Side-chain changes in a minibinder against a MaoC-like dehydratase

A tryptophan on a β-strand is the most distinctive residue of this site on a bacterial MaoC-like dehydratase, a surface built from strands, helices and loops. The binder is a helical protein of 82 residues. Every structure and binding effect described here is computed, not measured.

Target sequence: MTVAEWRDRFFEDFSVGDVCQHRNARTVTSYDNMLFTLLSQNPAPLHLNHHFAAAAGHERVPLNSTFTLALVTGQSVGDLTPNVMTNLGWSDVRLPAPAYEGDTIYSQSEVTGLRDSSRRPEIGIMSLKTIGHTQEGKIVIEFIRTVMIYKRGRAPAITRPEPIHNQA

Starting binder: GDFDPEDDFTPEGRERIYRRQVRWIRKTARVFAEEDERQIREFYRRAGGSDAETEAAIAQVLAGLEQWKQAMLAMAKAQKDS

This is the structural model for those sequences.
């Protein structure tokens, strides 16, 4: 299986079996876990009660799985943007092992399918398997995604705006 | 097949994609609930917590996952309607 960097790729630059190790690995902290849990209005003490975790033998607090899904999905965006037109959803979400506060989360995606769009000649359709894992290699989340990606020369373009200097 | 990404280009196809998104959201919520229940039971078992404390903690996690599920369903509906 070939590991490749996906920066600025268009549909034609992908092959089935390509793997990208996403560049933005992240150590997750109790601040991350608490903030996300509370922002989603999840009142669960499992992710919020560090006193109980310490009393139970110094076990670290497990990550909120919804946070892990969001984090790993977000790590892949930098390697796919700007040429992804649409993310059509996730499937087959699995949690093979728990993740904990203090873990560093790495992720990678593998191209599992490619086809042209029959309805929109400017895009291709790509299927991905994404895996999130810890610094020890323990897989903590995996899922499948389908995206639509622009072909070369077909992505929208803009002229970069420049500052206007005020000489009033 | 179950899922044709090109369905996104017609209103009838968007409805099919939406129904599939509802299915994966519900499936994923169950996956998360099962893992959280397992972790809560192990946590309280190690800490010597009562059955009542354990069931109360599970109920709170399930309420939070219900809120997450409803938020995800609302986003899927908005995507269908966009």
């Amino acid at each position: 299986m070939t590991v490749a960097e996906w920066r600025d790729r268009f549909f034609e630059d992908f092959s089935v079996g390509d793997v990208c190790q996403h560049r933005n690995a992240r150590t997750v902290t109790s601040y991350d876990n608490m903030l996300f849990t509370l922002l989603s209005q999840n009142p669960a003490p499992l992710h919020l009660n560090h006193h109980f975790a310490a009393a139970a033998g110094h076990e670290r607090v497990p990550l909120n799985s919804t946070f892990t899904l969001a984090l790993v999905t977000g790590q892949s965006v930098g390697d796919l943007t700007p040429n992804v037109m649409t993310n059509l959803g996730w499937s087959d979400v699995r949690l093979p092992a728990p993740a904990y506060e203090g873990d560093t989360i790495y992720s990678q995606s593998e191209v599992t399918g490619l086809r042209d769009s029959s309805r929109r000649p400017e895009i291709g359709i790509m299927s991905l398997k994404t895996i999130g894992h810890t610094q020890e290699g323990k897989i903590v989340i995996e899922f499948i995604r389908t995206v639509m990606i622009y072909k070369r020369g077909r992505a929208p373009a803009i002229t970069r705006p420049e500052p206007i200097h005020n000489q009033a | 097949g179950d899922f044709d990404p090109e369905d996104d280009f017609t209103p009838e196809g968007r409805e099919r994609i939406y129904r599939r998104q509802v299915r994966w959201i519900r499936k994923t919520a169950r996956v998360f609930a099962e893992e959280d229940e397992r972790q809560i039971r192990e946590f309280y078992r190690r800490a010597g917590g009562s059955d009542a404390e354990t069931e109360a903690a599970i109920a709170q996690v399930l309420a939070g996952l219900e809120q997450w599920k409803q938020a995800m369903l609302a986003m899927a509906k908005a995507q269908k309607d966009s």

Each candidate makes one or two changes to the current lead, the best binder so far.

Assuming the starting binder acquires W24E, the complex is predicted to be far more stable. Trp24, on helix 2, rests against the target's Trp90. Glu24 instead meets target Ser91 and hydrogen-bonds to the backbone of target Asp92, despite the nearby negative charge of that side chain. This exposed backbone may suit a polar partner better than a bulky ring, though the contacts hardly explain so large a gain. W24E is carried forward.

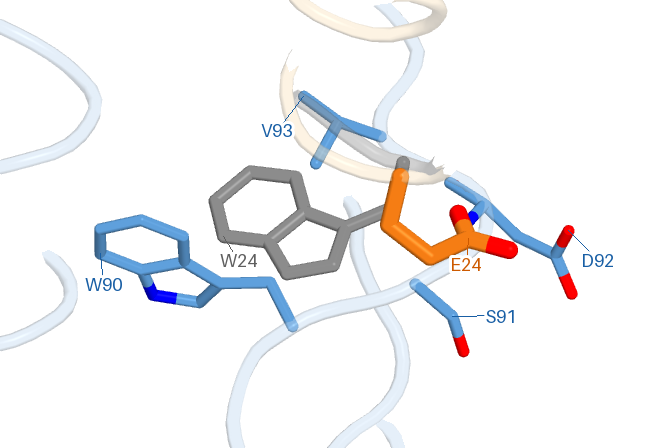
W24E, with the old side chain in gray, the new one in orange and target Trp90, Ser91, Asp92 and Val93 in blue. In every panel, a dashed line is a polar contact in that particular model; the text follows the consensus of the predictions, so the two can differ.

With A47G, predicted binding stays put. Ala47 on helix 2 touches target Ala56, whereas glycine only grazes target Phe52 and Ala56. The methyl group seems to contribute little, and the lead is unchanged.

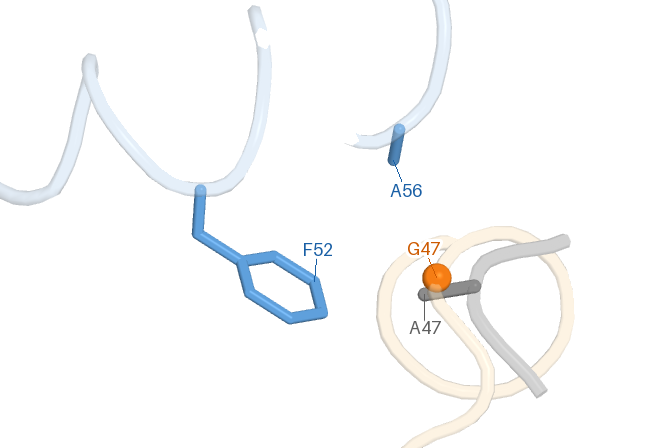
A47G beside target Phe52 and Ala56.

Q67F gives essentially no change in modelled binding. Gln67 on helix 3 lies against target Gln41, and phenylalanine also reaches target Ser40. An aromatic ring probably gains little from such polar neighbors. Gln67 stays.

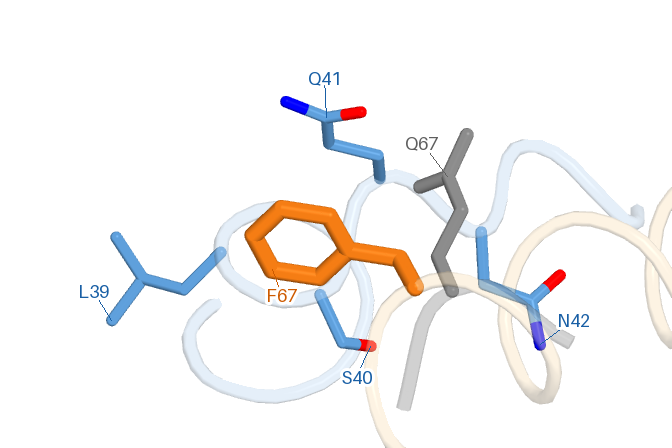
Q67F with target Leu39, Ser40, Gln41 and Asn42.

What D8V+E35H does to this binder is raise its predicted affinity. On helix 1, Val8 keeps the aspartate's contacts with target Leu88 and Met148, plausibly a better match for these nonpolar partners. On helix 2, His35 retains the glutamate's contact with target Leu95 and adds target Pro98. Elsewhere, binder Thr28 reaches target Trp90, and binder Asp36 gains hydrogen bonds to target Ser65. Neither change can be credited alone, and both join W24E in the current lead.

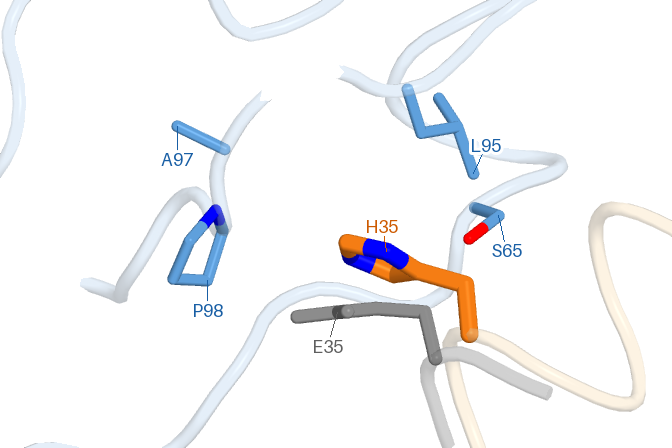
E35H with target Ser65, Leu95, Ala97 and Pro98.

Candidate Q60L behaves in the prediction as a compromised binder. Gln60 on helix 3 only skims target Asn42, Pro43, Ala44 and His47. Leucine settles against that proline and alanine, but binder Thr28 leaves target Trp90, and binder Asp36 loses its bond to the backbone of target Ser65. The local packing may come at the expense of helix 2, and the change is dropped.

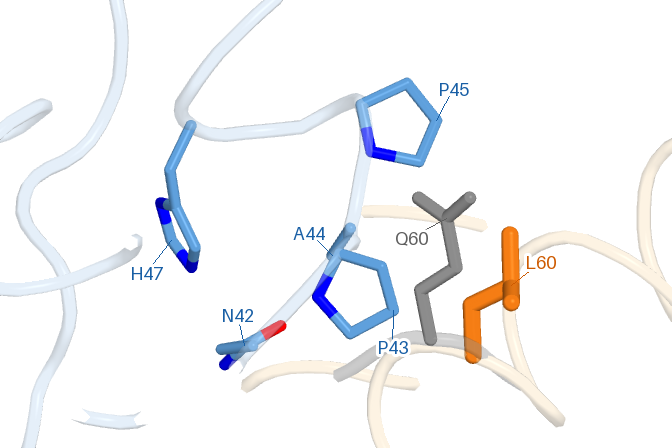
Q60L near target Asn42, Pro43, Ala44 and His47.

The change F9V is classed as reducing predicted affinity. Phe9 on helix 1 lies among target Met85, Arg119, Arg120, Ile123 and Met148. Valine reaches only the arginines, so it is probably too short to cover the hydrophobic part of this patch. The lead keeps Phe9.

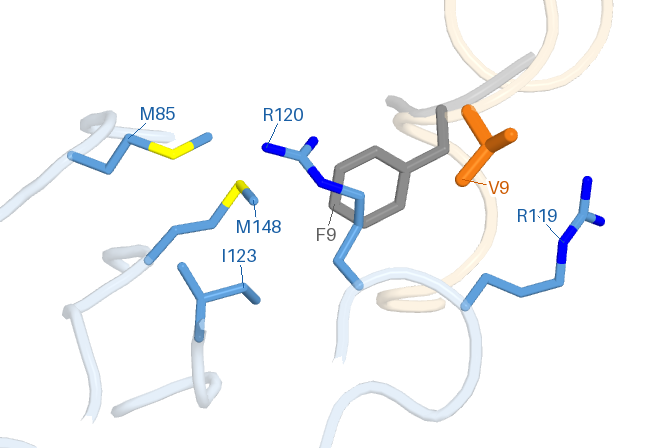
F9V among target Met85, Arg119, Arg120, Ile123 and Met148.

If the binder takes on Q60S, the complex is expected to be about as stable as before. In place of glutamine's glancing contacts, serine hydrogen-bonds to the target backbone at Pro43 and Ala44. These bonds may merely replace bonds to water, and the change is not kept.

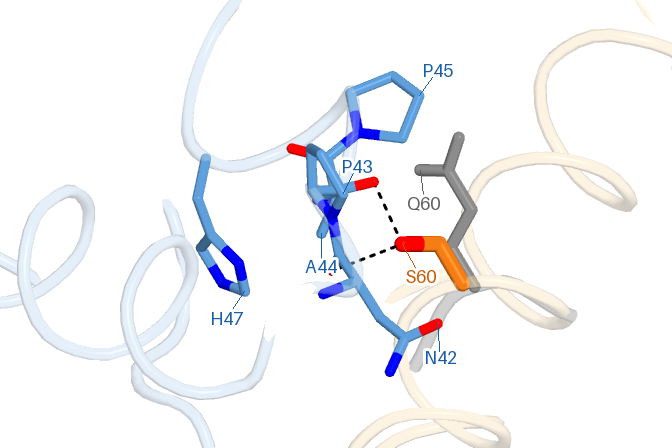
Q60S near target Asn42, Pro43, Ala44 and His47.

With F43L, computed binding goes down. Phe43 on helix 2 spreads across target Leu48, Phe52 and the loop from Glu59 to Pro62. Leucine keeps target Phe52 but trades the rest for target Ala56 and His58. The broad ring apparently spans this surface better than a branched chain, so it stays.

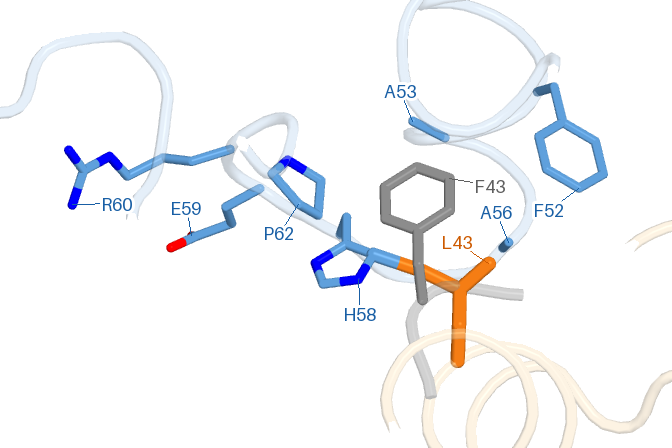
F43L with target Phe52, Ala56, His58, Glu59, Arg60 and Pro62.

W68N gives a far worse binder in the model. Trp68 on helix 3 presses against target Thr66 and Trp90, while asparagine just brushes target Ser40 and Thr66. Binder Thr28 also loses its hold on target Trp90. The large indole likely buries surface that a small amide cannot, and the lead retains it.

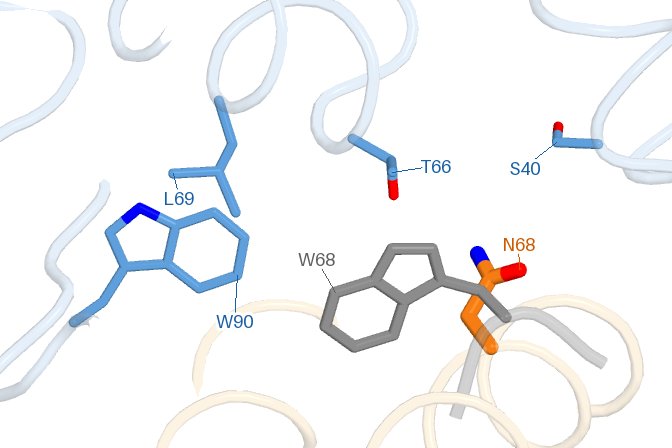
W68N with target Ser40, Thr66, Leu69 and Trp90.

The effect of A47S is to lower predicted affinity. In the current lead, Ala47 touches target Phe52 and Ala56, and serine keeps only the latter. Since glycine is tolerated here, albeit in an earlier lead, the cost more likely comes from placing a hydroxyl against a nonpolar patch than from lost contact. Ala47 remains.

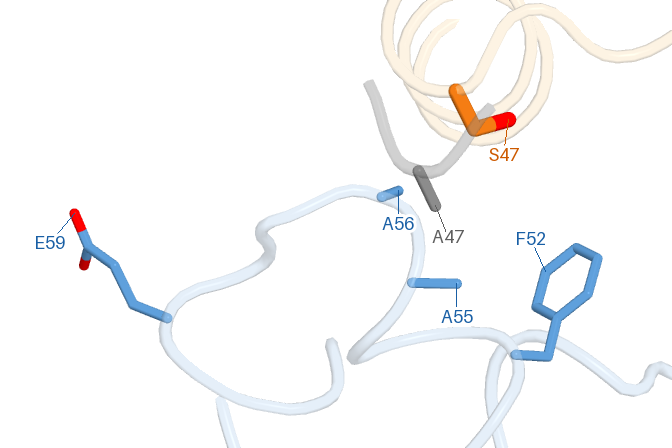
A47S beside target Phe52, Ala55, Ala56 and Glu59.

Candidate Q60S+G64D is modelled as roughly equivalent to the current lead. Ser60 replaces a loosely placed glutamine and bonds to the target backbone from Asn42 to Ala44. Gly64, also on helix 3, has no lasting contact, whereas aspartate hydrogen-bonds to target Ser40 and Asn42. The cost of stripping water from these groups may cancel the gain. Neither change is adopted.

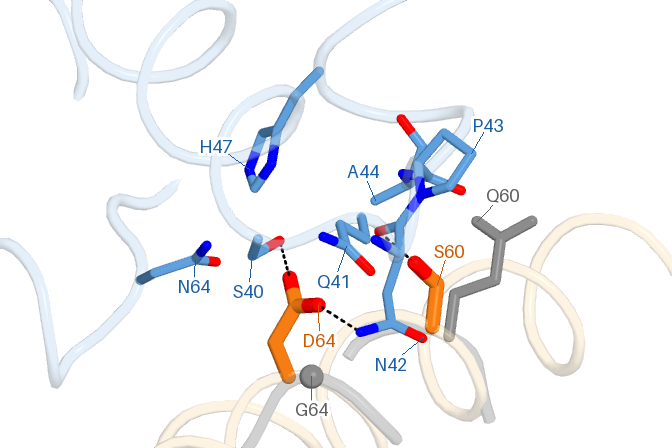
Q60S+G64D with target Ser40, Asn42, Pro43 and Ala44.

The pair E6D+Q60S is classed as neutral for predicted affinity. Like Glu6 on helix 1, Asp6 forms a salt bridge with target Arg115 and hydrogen bonds with target Ser117 and Ser118. Being shorter, it misses target Ile125 and the backbone of target Arg119. Ser60 here simply touches target Ala44. Keeping the carboxylate seems to preserve what matters, and the lead stands.

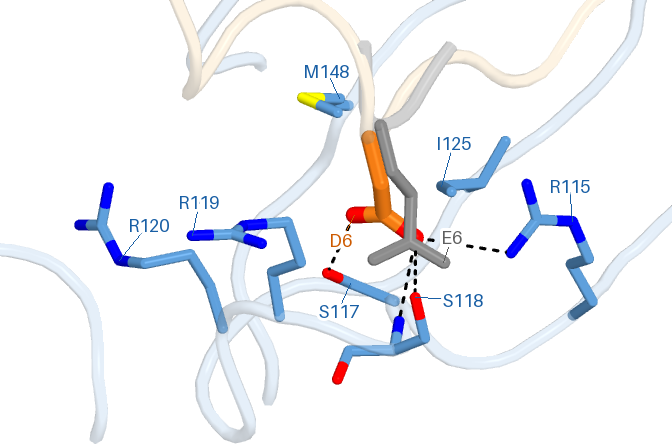
E6D with target Arg115, Ser117, Ser118, Arg119 and Ile125.

Should the binder acquire D36S, the complex is predicted to be less stable. Asp36 on helix 2 hydrogen-bonds to both the side chain and the backbone of target Ser65, while serine makes no persistent contact. It presumably lacks the reach and charge to hold this polar anchor. Asp36 is retained.

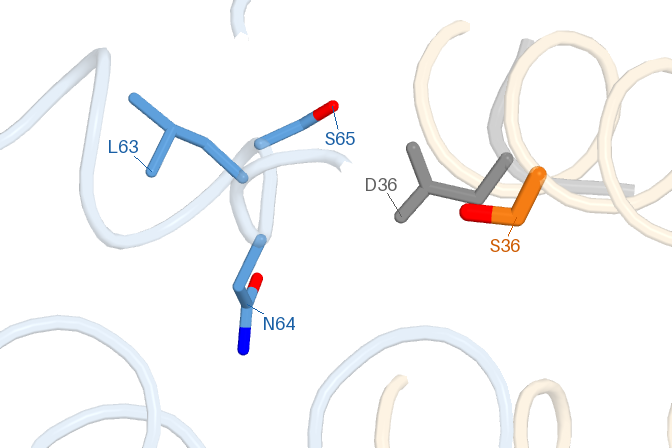
D36S beside target Leu63, Asn64 and Ser65.

With A57D+Q60S, modelled binding falls. Ala57 on helix 3 has no regular partner, but aspartate meets target Pro45, and Ser60 touches target Pro43 without its backbone bonds. Binder Asp36 loses its bond to the backbone of target Ser65. Because Q60S alone is neutral, suspicion falls on the charge placed against proline, or on the combination. Both changes are set aside.

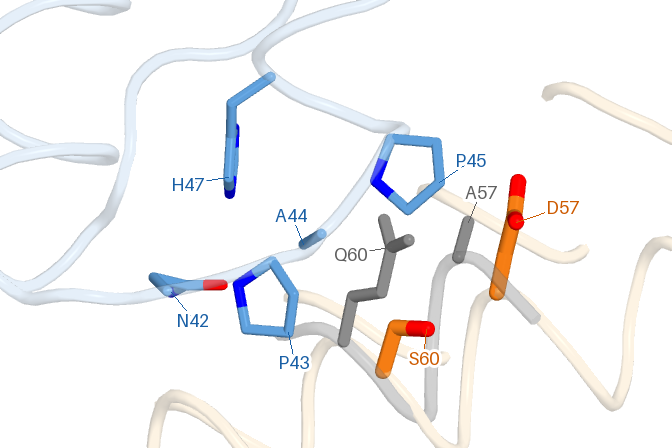
A57D+Q60S near target Pro43, Ala44 and Pro45.

V31I makes no real difference to predicted binding. Either side chain on helix 2 leans on target Leu95, and the extra carbon finds no new partner. Val31 stays.

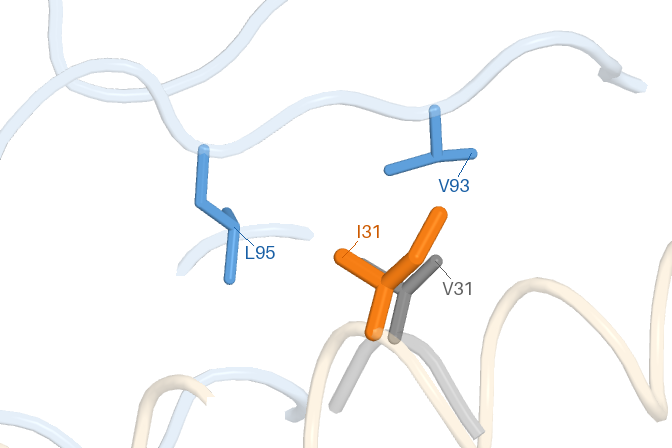
V31I with target Val93 and Leu95.

What Q60M does is lower the expected affinity. Methionine exchanges glutamine's light contacts for one with target Pro45, while binder Asp36 loses its bond to the backbone of target Ser65. Leucine has the same side effect and serine alone does not, suggesting that hydrophobic bulk here unsettles helix 2. The change is dropped.

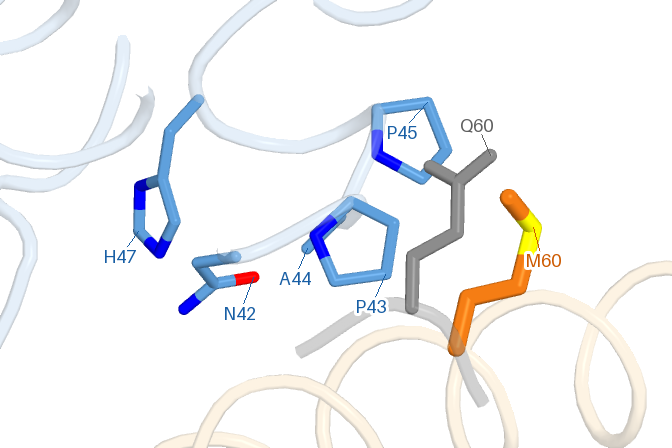
Q60M near target Asn42, Pro43, Ala44, Pro45 and His47.

The best design overall carries D8V+W24E+E35H and is predicted to bind far better than the starting binder, with a confidently modelled interface.

Final binder: GDFDPEDVFTPEGRERIYRRQVREIRKTARVFAEHDERQIREFYRRAGGSDAETEAAIAQVLAGLEQWKQAMLAMAKAQKDS

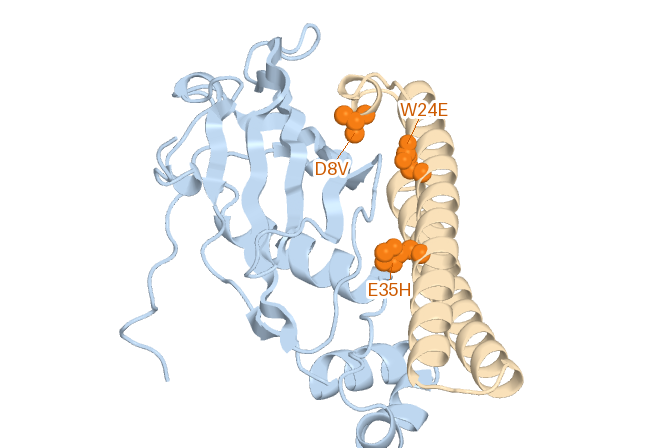
The whole final complex, with the target in pale blue, the binder in pale orange and side chains that differ from the start as orange spheres.

Against this target, the predictions favor aromatic side chains at three binder positions: Phe9 by target Met85, Ile123 and Met148, Phe43 by target Leu48 and Phe52, and Trp68 by target Thr66 and Trp90. They also favor binder Asp36 opposite target Ser65, and glutamate over tryptophan at binder position 24, near the backbone of target Asp92. The binder's Val8 and His35 are favored as a pair, and either acidic residue appears to serve at position 6, facing target Arg115.

In the binder, the predictions argue against shrinking those aromatics, placing serine at 36 or 47, putting leucine or methionine at 60, or pairing Asp57 with Ser60. Extra hydrogen bonds from positions 60 and 64 are tolerated but bring no predicted gain.